# Side-chain replacements in an Fv modelled against dihydrodipicolinate reductase

## The starting design

The starting design is an antibody Fv that sits on its target mainly through CDR-H2 and CDR-L3. The target is dihydrodipicolinate reductase from Alphaproteobacteria, possibly a single domain of it.

Target: MLRSLAICGVLMLAALPARAEFATVQDRATFLDLVAGRTLSRPMVTLKVTPDGAISGQGALWQVTGAWTWREGYFCRDLNWGGDALGYDCQVVLARGDTIRFVAERGRGDQAEFKLR

Starting Fv: VH: DVQLQESGPSLVKPSQTLSLTCSVTGDSIDNQGWSWIRKFPGNRLEYMGYVLTPEFKGYNPSLKSRISITRDTSKNQYYLDLNSVTTEDTATYYCANFDGIYWGQGTLVTVSA VL: DIVLTQSPATLSVTPGNSVSLSCRASQSIGTHLHWYQQKSHESPRLLIKAASTLVSGIPSRFSGSGSGTDFTLSINSVETEDFGMYFCQQPYTTELTFGGGTKLEIK

The two are predicted to dock like this:
Amino acid sequence: MLRSLAICGVLMLAALPARAEFATVQDRATFLDLVAGRTLSRPMVTLKVTPDGAISGQGALWQVTGAWTWREGYFCRDLNWGGDALGYDCQVVLARGDTIRFVAERGRGDQAEFKLR
Amino acid sequence: DVQLQESGPSLVKPSQTLSLTCSVTGDSIDNQGWSWIRKFPGNRLEYMGYVLTPEFKGYNPSLKSRISITRDTSKNQYYLDLNSVTTEDTATYYCANFDGIYWGQGTLVTVSA
Amino acid sequence: DIVLTQSPATLSVTPGNSVSLSCRASQSIGTHLHWYQQKSHESPRLLIKAASTLVSGIPSRFSGSGSGTDFTLSINSVETEDFGMYFCQQPYTTELTFGGGTKLEIK
């Protein structure tokens, strides 16, 4: 068991790994630091999320509009797309660098990732 | 170099669920939207539906109660499930990217007792 | 639902002549209309997007025009490989639809 020499008796901090993990976004202020003033972008979908609780953007050829709130650690949103309501859902938010991930159904559903630009 | 290939049963009995797979090579399915289209006997085309992301999907209203289109990014595949089929669902089924540039070769599905 | 009505149902033409195929929408759809070709035993092929934009790799004898409810696909100097079915398709609503098709056949 090689444990005596790997630690000089003072193990302050491990170097940050080059492979960053997704971290859960736990509050509204942290979420807004990521998204406000930026465009959430992925193939065929662009969104903007504003501090006033609005969502806007485009999916394929059709406009996205909606509203959001932060509730109990979840991003909760209501969207319309091309005139169709997509339904209310609360989602877990994770981030890694300039990538933001939303996991539907309070973390139990499908996920979508966007670049923050 | 993007290629699509349909797979699944060629014969389905009435009232069963028709399940098809589209396998995509040459690009990640996360990079595009994906569609199912069918051609009936008599050469009519029907746009069945499409998926851009898990949240952004569209379905033909005539099928909306019985169609589901889903993806599995780890397998680079997307799927069609059509419930409660009848003989009127007999058609050649195509997968395609949403932009209509890349198409599978099509698979004939016959619904017969 | 947006209904796309194509006419004529069948169009016979001698190679070298020009033809026009009609697509009419049940409501205004702006320029949100695509044209597809499907030959026997082949998958559909996109020719024109957004009413008038020629897709890369499609011969310049194909052109599209129109807006609102009336759309035209034109084939200038039809070639033997052009025979087959032609469909219009609208992406105006999230519920995409095809027209009934026009068969282009040799006269």
């Amino acid at each position: 068991m090689l444990r005596s020499l790997a630690i000089c008796g003072v193990l302050m901090l491990a170097a940050l790994p080059a492979r960053a993990e997704f971290a859960t976004v736990q509050d509204r202020a942290t979420f807004l630091d990521l998204v406000a003033g930026r465009t959430l972008s992925r193939p065929m979908v662009t969104l903007k999320v504003t501090p006033d609780g609005a969502i806007s953007g485009q999916g394929a050829l059709w406009q996205v509009t909606g509203a959001w709130t932060w509730r109990e650690g979840y991003f909760c949103r209501d969207l319309n797309w091309g005139g169709d309501a997509l339904g209310y859902d609360c989602q877990v938010v994770l981030a890694r660098g300039d990538t933001i991930r939303f996991v539907a159904e309070r973390g139990r559903g499908d996920q979508a990732e966007f670049k923050l630009r | 170099d993007v290629q699509l290939q349909e797979s699944g049963p060629s014969l389905v009995k009435p009232s069963q669920t028709l399940s098809l797979t589209c396998s995509v090579t040459g690009d990640s399915i996360d990079n595009q939207g994906w569609s199912w289209i069918r051609k009936f006997p008599g050469n009519r085309l029907e746009y069945m539906g499409y998926v851009l992301t898990p949240e952004f999907k569209g379905y033909n209203p005539s099928l909306k109660s019985r169609i589901s289109i889903t993806r599995d990014t780890s397998k680079n595949q997307y799927y069609l499930d059509l419930n409660s089929v009848t003989t009127e669902d007999t058609a050649t089924y195509y997968c395609a990217n949403f932009d209509g540039i890349y198409w599978g070769q099509g698979t004939l599905v016959t619904v017969s007792a | 639902d947006i209904v796309l009505t194509q006419s004529p149902a069948t169009l016979s033409v001698t190679p070298g002549n020009s033809v026009s195929l009609s697509c009419r929408a049940s409501q205004s759809i702006g320029t949100h209309l695509h044209w597809y070709q499907q030959k026997s035993h082949e998958s559909p092929r996109l020719l024109i997007k957004a009413a008038s934009t020629l897709v890369s790799g499609i011969p310049s004898r194909f052109s599209g025009s129109g807006s609102g409810t009336d759309f035209t696909l034109s084939i200038n100097s039809v070639e033997t490989e052009d025979f087959g079915m032609y469909f219009c398709q609208q992406p105006y609503t999230t519920e995409l639809t095809f027209g009934g098709g026009t068969k282009l056949e040799i006269k």

Every structure and every effect on binding here is a computational prediction, not a measurement. H: and L: mark the Fv's heavy and light chains, target residues have no prefix, and numbering is sequential along each chain.

The target's strand residues W62 and W81 are central. H:Y50 and L:T94 touch both, H:L52 and H:F56 lie against W81, and H:F98 and L:L96 against W62. Polar links reach R42, R77, D84 and Q91. Each mutant is built on and compared with the reference, the best design so far.

## H:E55→R + H:F98→M

With H:E55→R + H:F98→M applied, predicted binding is greatly reduced. No reliable pose emerges, and both replacements are dropped. In CDR-H2, H:E55 forms a salt bridge with R77 and a hydrogen bond with Q91, so arginine might be repelled by R77. Methionine also removes the CDR-H3 ring lying against M44, A60 and W62. Either could be responsible.

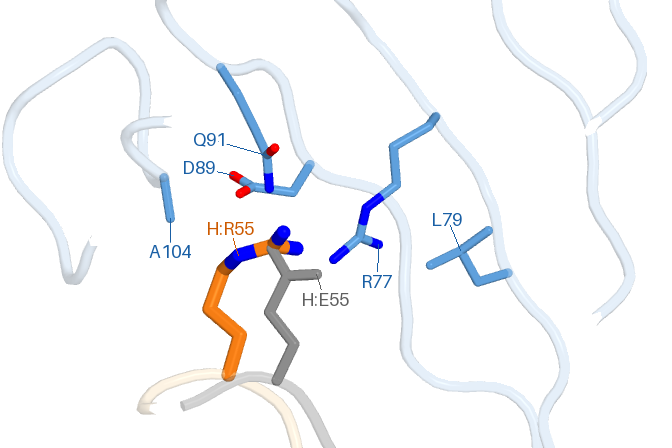
H:E55→R overlaid on the earlier pose near R77, D89 and Q91, with the old side chain gray, the new one orange and target residues blue. Only one of the repeated predictions is pictured each time, with dashes for its possible hydrogen bonds; only those that persist from model to model count as bonds in the text.

## H:P54→F

The binder is changed by H:P54→F, and the model predicts stronger binding. This CDR-H2 proline touches only D110, whereas phenylalanine also reaches A104, Q111 and A112. The broad ring probably covers strand surface that proline leaves exposed. This mutant becomes the reference.

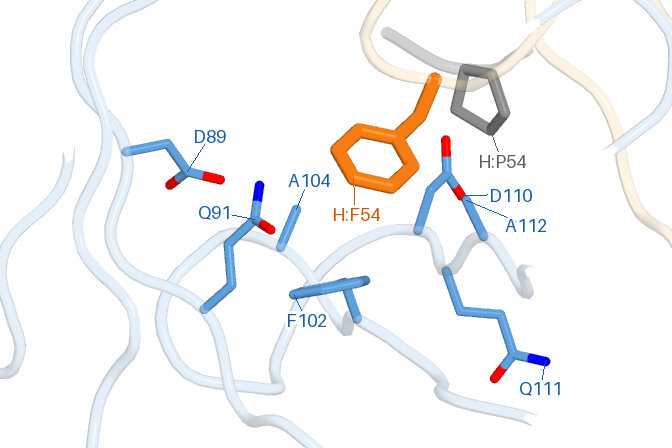
H:P54→F beside A104, D110, Q111 and A112.

## H:T53→S

Once H:T53→S is made, the binder is expected to grip about as tightly as the reference. Both residues rest against R42, suggesting that threonine's methyl group adds little. Threonine stays.

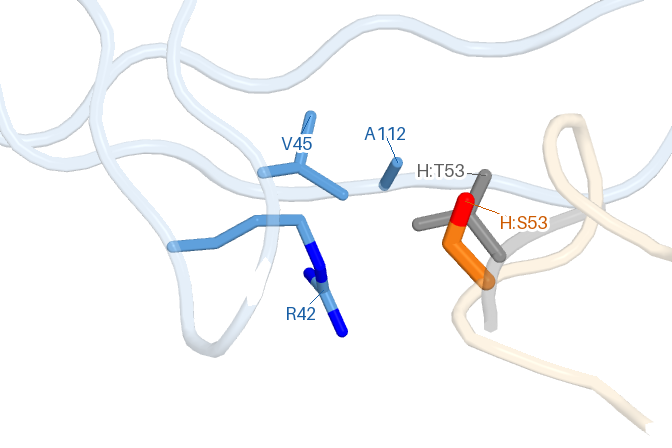
H:T53→S next to R42.

## H:F98→I

The prediction for H:F98→I is a weaker binder. Isoleucine keeps M44 but loses A60 and W62, and H:L52 also parts from A60. A short, branched side chain apparently cannot span the patch as the ring does, so phenylalanine stays.

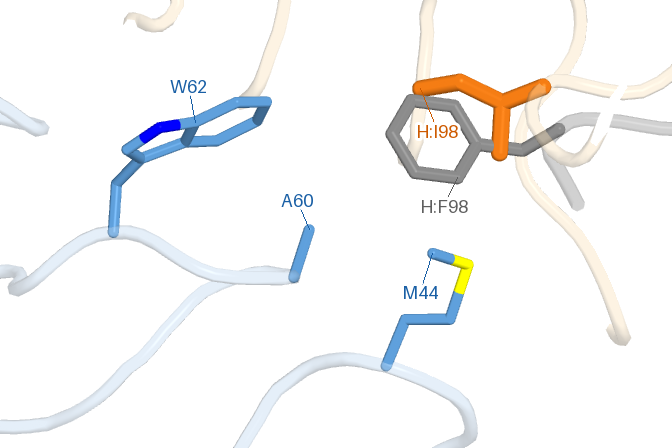
H:F98→I with M44, A60 and W62.

## H:Y50→W + H:F56→L

With H:Y50→W + H:F56→L applied, modelled binding is reduced. Tryptophan adds A60 to tyrosine's partners, W62 and W81. Leucine holds W81 but gives up V45, V64 and L86, and the backbone hydrogen bond from H:D30 to R42 disappears. Lost hydrophobic contact may outweigh the gain, though the replacements cannot be judged separately. Neither is kept.

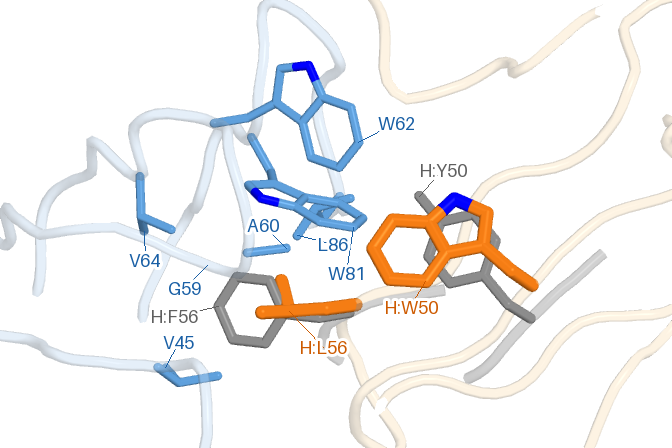
H:Y50→W + H:F56→L among V45, A60, W62, V64, W81 and L86.

## H:E55→T

Changing the binder by H:E55→T has no net predicted effect. A hydrogen bond to R77 replaces the salt bridge, and the bond to Q91 goes. Framework residue H:R71 gains a salt bridge with D110, which may compensate. The glutamate looks dispensable, but the reference is unchanged.

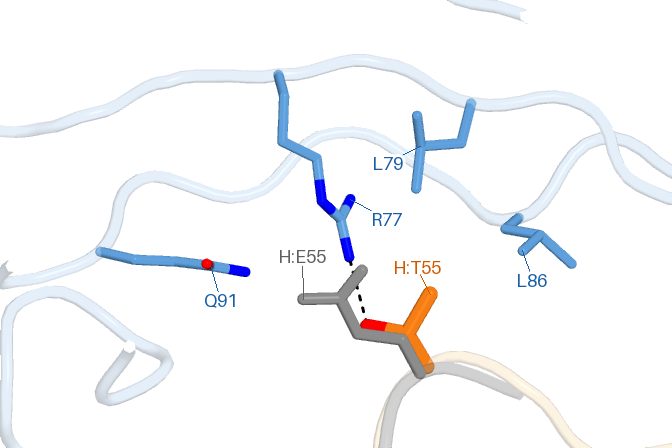
H:E55→T near R77 and Q91.

## L:T94→S

Once L:T94→S is made, the computed grip roughly matches the reference. Serine at this CDR-L3 position keeps W62 but loses W81 and the hydrogen bond to D84, which suggests those contacts contribute little. The replacement is not adopted.

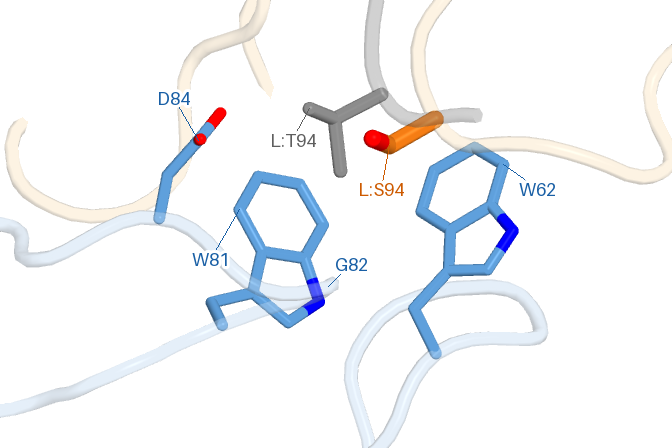
L:T94→S beside W62, W81 and D84.

## H:F56→L + L:T93→G

For H:F56→L + L:T93→G, the forecast is a poorer binder. Leucine reaches V45 and W81 but misses V64 and L86. Glycine, like threonine, only grazes W62, yet its neighbour L:T94 loses W81 and D84. A smaller hydrophobic side chain, a looser CDR-L3, or both could explain the result. The reference stands.

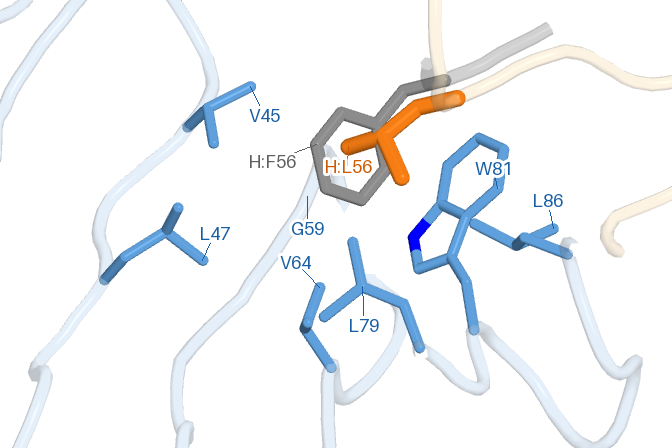
H:F56→L among V45, V64, W81 and L86.

## H:F56→Y

With H:F56→Y applied, predicted binding falls sharply. The model cannot place this mutant with confidence, and it is discarded. Tyrosine adds only a hydroxyl, but the ring sits among V45, V64, W81 and L86. That nonpolar pocket probably lacks room or a hydrogen-bond partner for it.

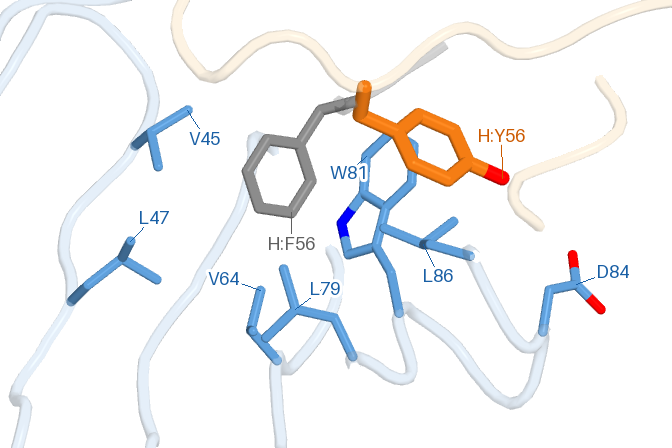
H:F56→Y overlaid on the earlier pose near V45, V64, W81 and L86.

## H:F56→M

The binder is changed by H:F56→M, and impaired binding is predicted. Methionine retains V45 and W81 but loses V64 and L86, and a new H:R71 salt bridge to D110 does not make up for it. Since this replacement comes alone, it suggests that the pocket needs phenylalanine's shape as well as its hydrophobicity. Phenylalanine stays.

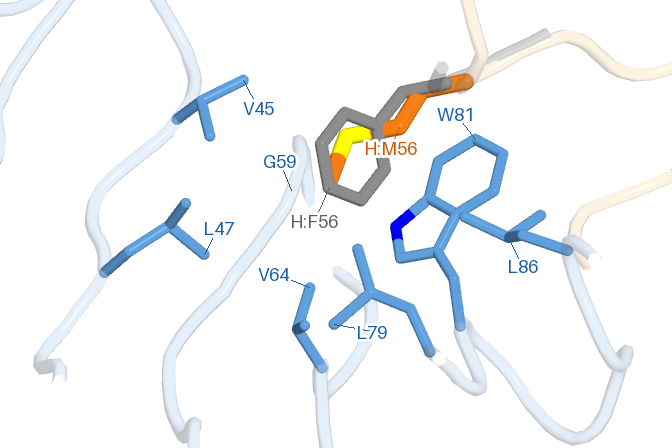
H:F56→M with V45, V64, W81 and L86.

## L:P91→V

Once L:P91→V is made, the binder is expected to grip more tightly than the reference. Valine keeps the contact with L61 and restores a backbone hydrogen bond to W62, present at the start but absent from the reference. Removing proline's constraint may help CDR-L3 settle. Valine is carried forward.

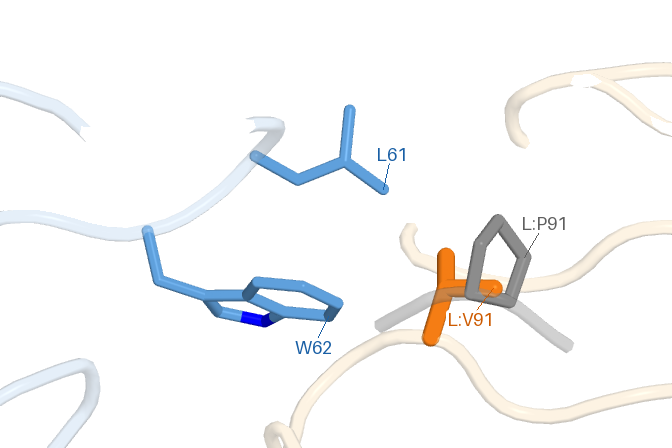
L:P91→V against L61 and W62.

## H:F54→S

The prediction for H:F54→S is a much weaker binder. No dependable pose is found. Serine is presumably too small to cover A104, D110, Q111 and A112, consistent with the earlier gain from phenylalanine, which remains.

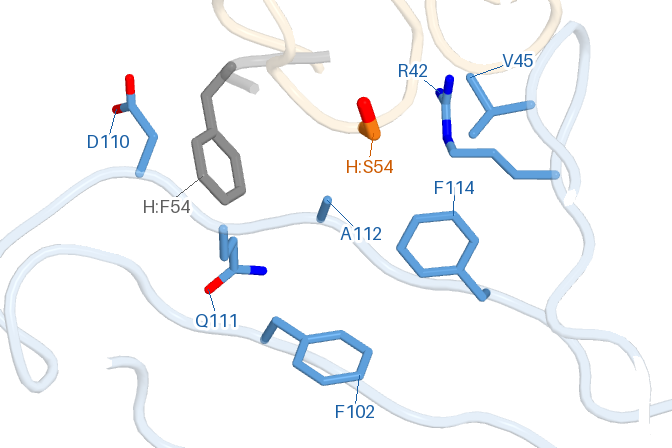
H:F54→S overlaid on the earlier pose near D110, Q111 and A112.

## H:L52→I + L:T94→P

With H:L52→I + L:T94→P applied, modelled binding is enhanced. Isoleucine keeps only M44, losing V45, A60, W81 and a backbone hydrogen bond to R42. Proline gives up the bond to D84, holds W62 and W81, and adds G82. The contacts do not readily explain the gain. Proline may stiffen CDR-L3, but neither replacement is tested alone. Both enter the reference.

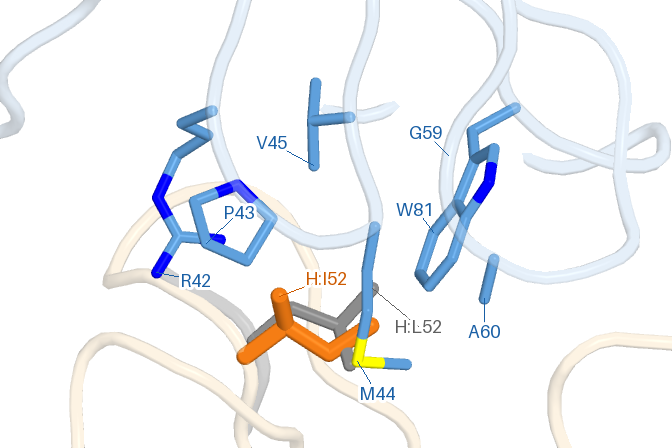
H:L52→I near R42, M44, V45, A60 and W81.

## H:G33→R + L:L96→S

Changing the binder by H:G33→R + L:L96→S severely impairs predicted binding. The model finds no convincing placement. H:G33 in CDR-H1 just brushes M44, where arginine may not fit, while serine removes a hydrophobic partner of W62. The cause cannot be assigned, and both are dropped.

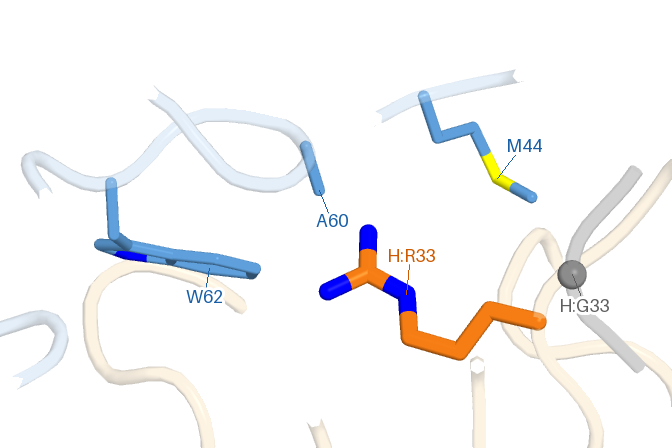
H:G33→R near M44, A60 and W62.

## H:F56→I + H:F98→Y

Once H:F56→I + H:F98→Y is made, the computed grip is far looser than the reference's. Isoleucine touches only W81, and tyrosine keeps M44 and A60 but loses L61 and W62. H:Y50 and L:V91 also let go of W62, suggesting that the disturbance spreads through the interface core. Both phenylalanines stay.

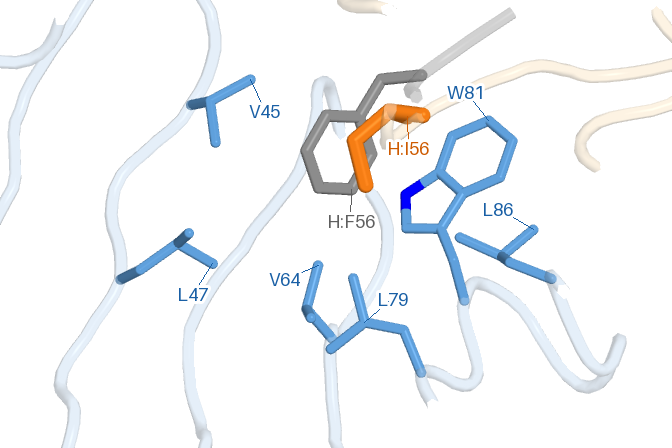
H:F56→I among V45, V64, W81 and L86.

## H:E55→P

For H:E55→P, the forecast is a stronger binder. Proline trades the R77 salt bridge and Q91 hydrogen bond for nonpolar contact with L86, while H:F54 loses A112. As threonine suggested, the charge seems unnecessary, and proline may steady CDR-H2 between its phenylalanines. This mutant becomes the reference.

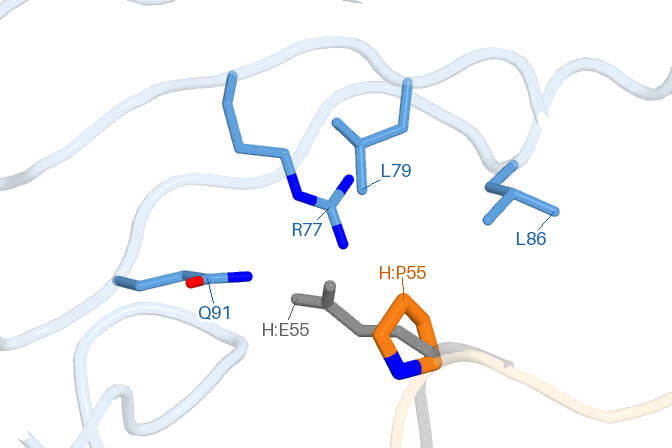
H:E55→P near R77, L86 and Q91.

## H:F56→L + L:P94→K

With H:F56→L + L:P94→K applied, predicted binding is reduced. Lysine keeps proline's partners and adds a salt bridge to D84. However, leucine loses V64, H:P55 leaves L86, and H:F54 leaves Q111. The result fits the other replacements at H:56, so lysine's own effect remains uncertain. Neither is kept.

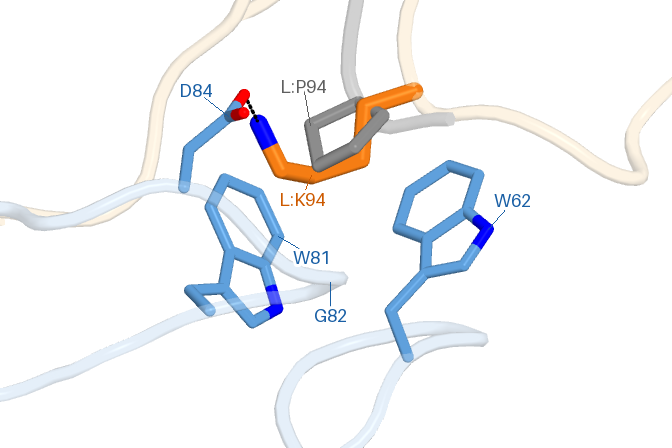
L:P94→K beside W62, W81, G82 and D84.

## The final design

The best design carries H:L52→I + H:P54→F + H:E55→P + L:P91→V + L:T94→P. It is predicted to bind far better than the start, with a confidently modelled interface.

Final Fv: VH: DVQLQESGPSLVKPSQTLSLTCSVTGDSIDNQGWSWIRKFPGNRLEYMGYVITFPFKGYNPSLKSRISITRDTSKNQYYLDLNSVTTEDTATYYCANFDGIYWGQGTLVTVSA VL: DIVLTQSPATLSVTPGNSVSLSCRASQSIGTHLHWYQQKSHESPRLLIKAASTLVSGIPSRFSGSGSGTDFTLSINSVETEDFGMYFCQQVYTPELTFGGGTKLEIK

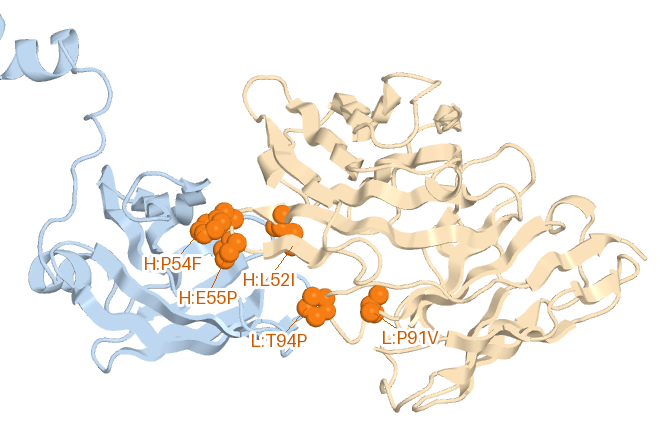
The final complex, with the target pale blue, the binder pale orange and side chains that differ from the start as orange spheres.

## What this target wants

The predictions favor well-fitted nonpolar contact around W62 and W81, extending toward D110. They favor phenylalanine at H:56 against V45, V64 and W81, at H:98 across M44, A60, L61 and W62, and at H:54 over A104, D110 and Q111. They also favor proline at H:55 beside L86, valine at L:91 beside L61, and H:I52 with L:P94 as a pair. H:Y50 and L:L96 flank W62, although their individual importance is untested.

Serine is tolerated at H:53 and, in place of threonine, at L:94, and side-chain bonds to R77, Q91 and D84 appear expendable. The predictions argue against shrinking H:54, putting aliphatic side chains at H:56 or H:98, or adding a hydroxyl at H:56. Arginine at H:33 or H:55 is also suspect, though each appears only alongside another replacement.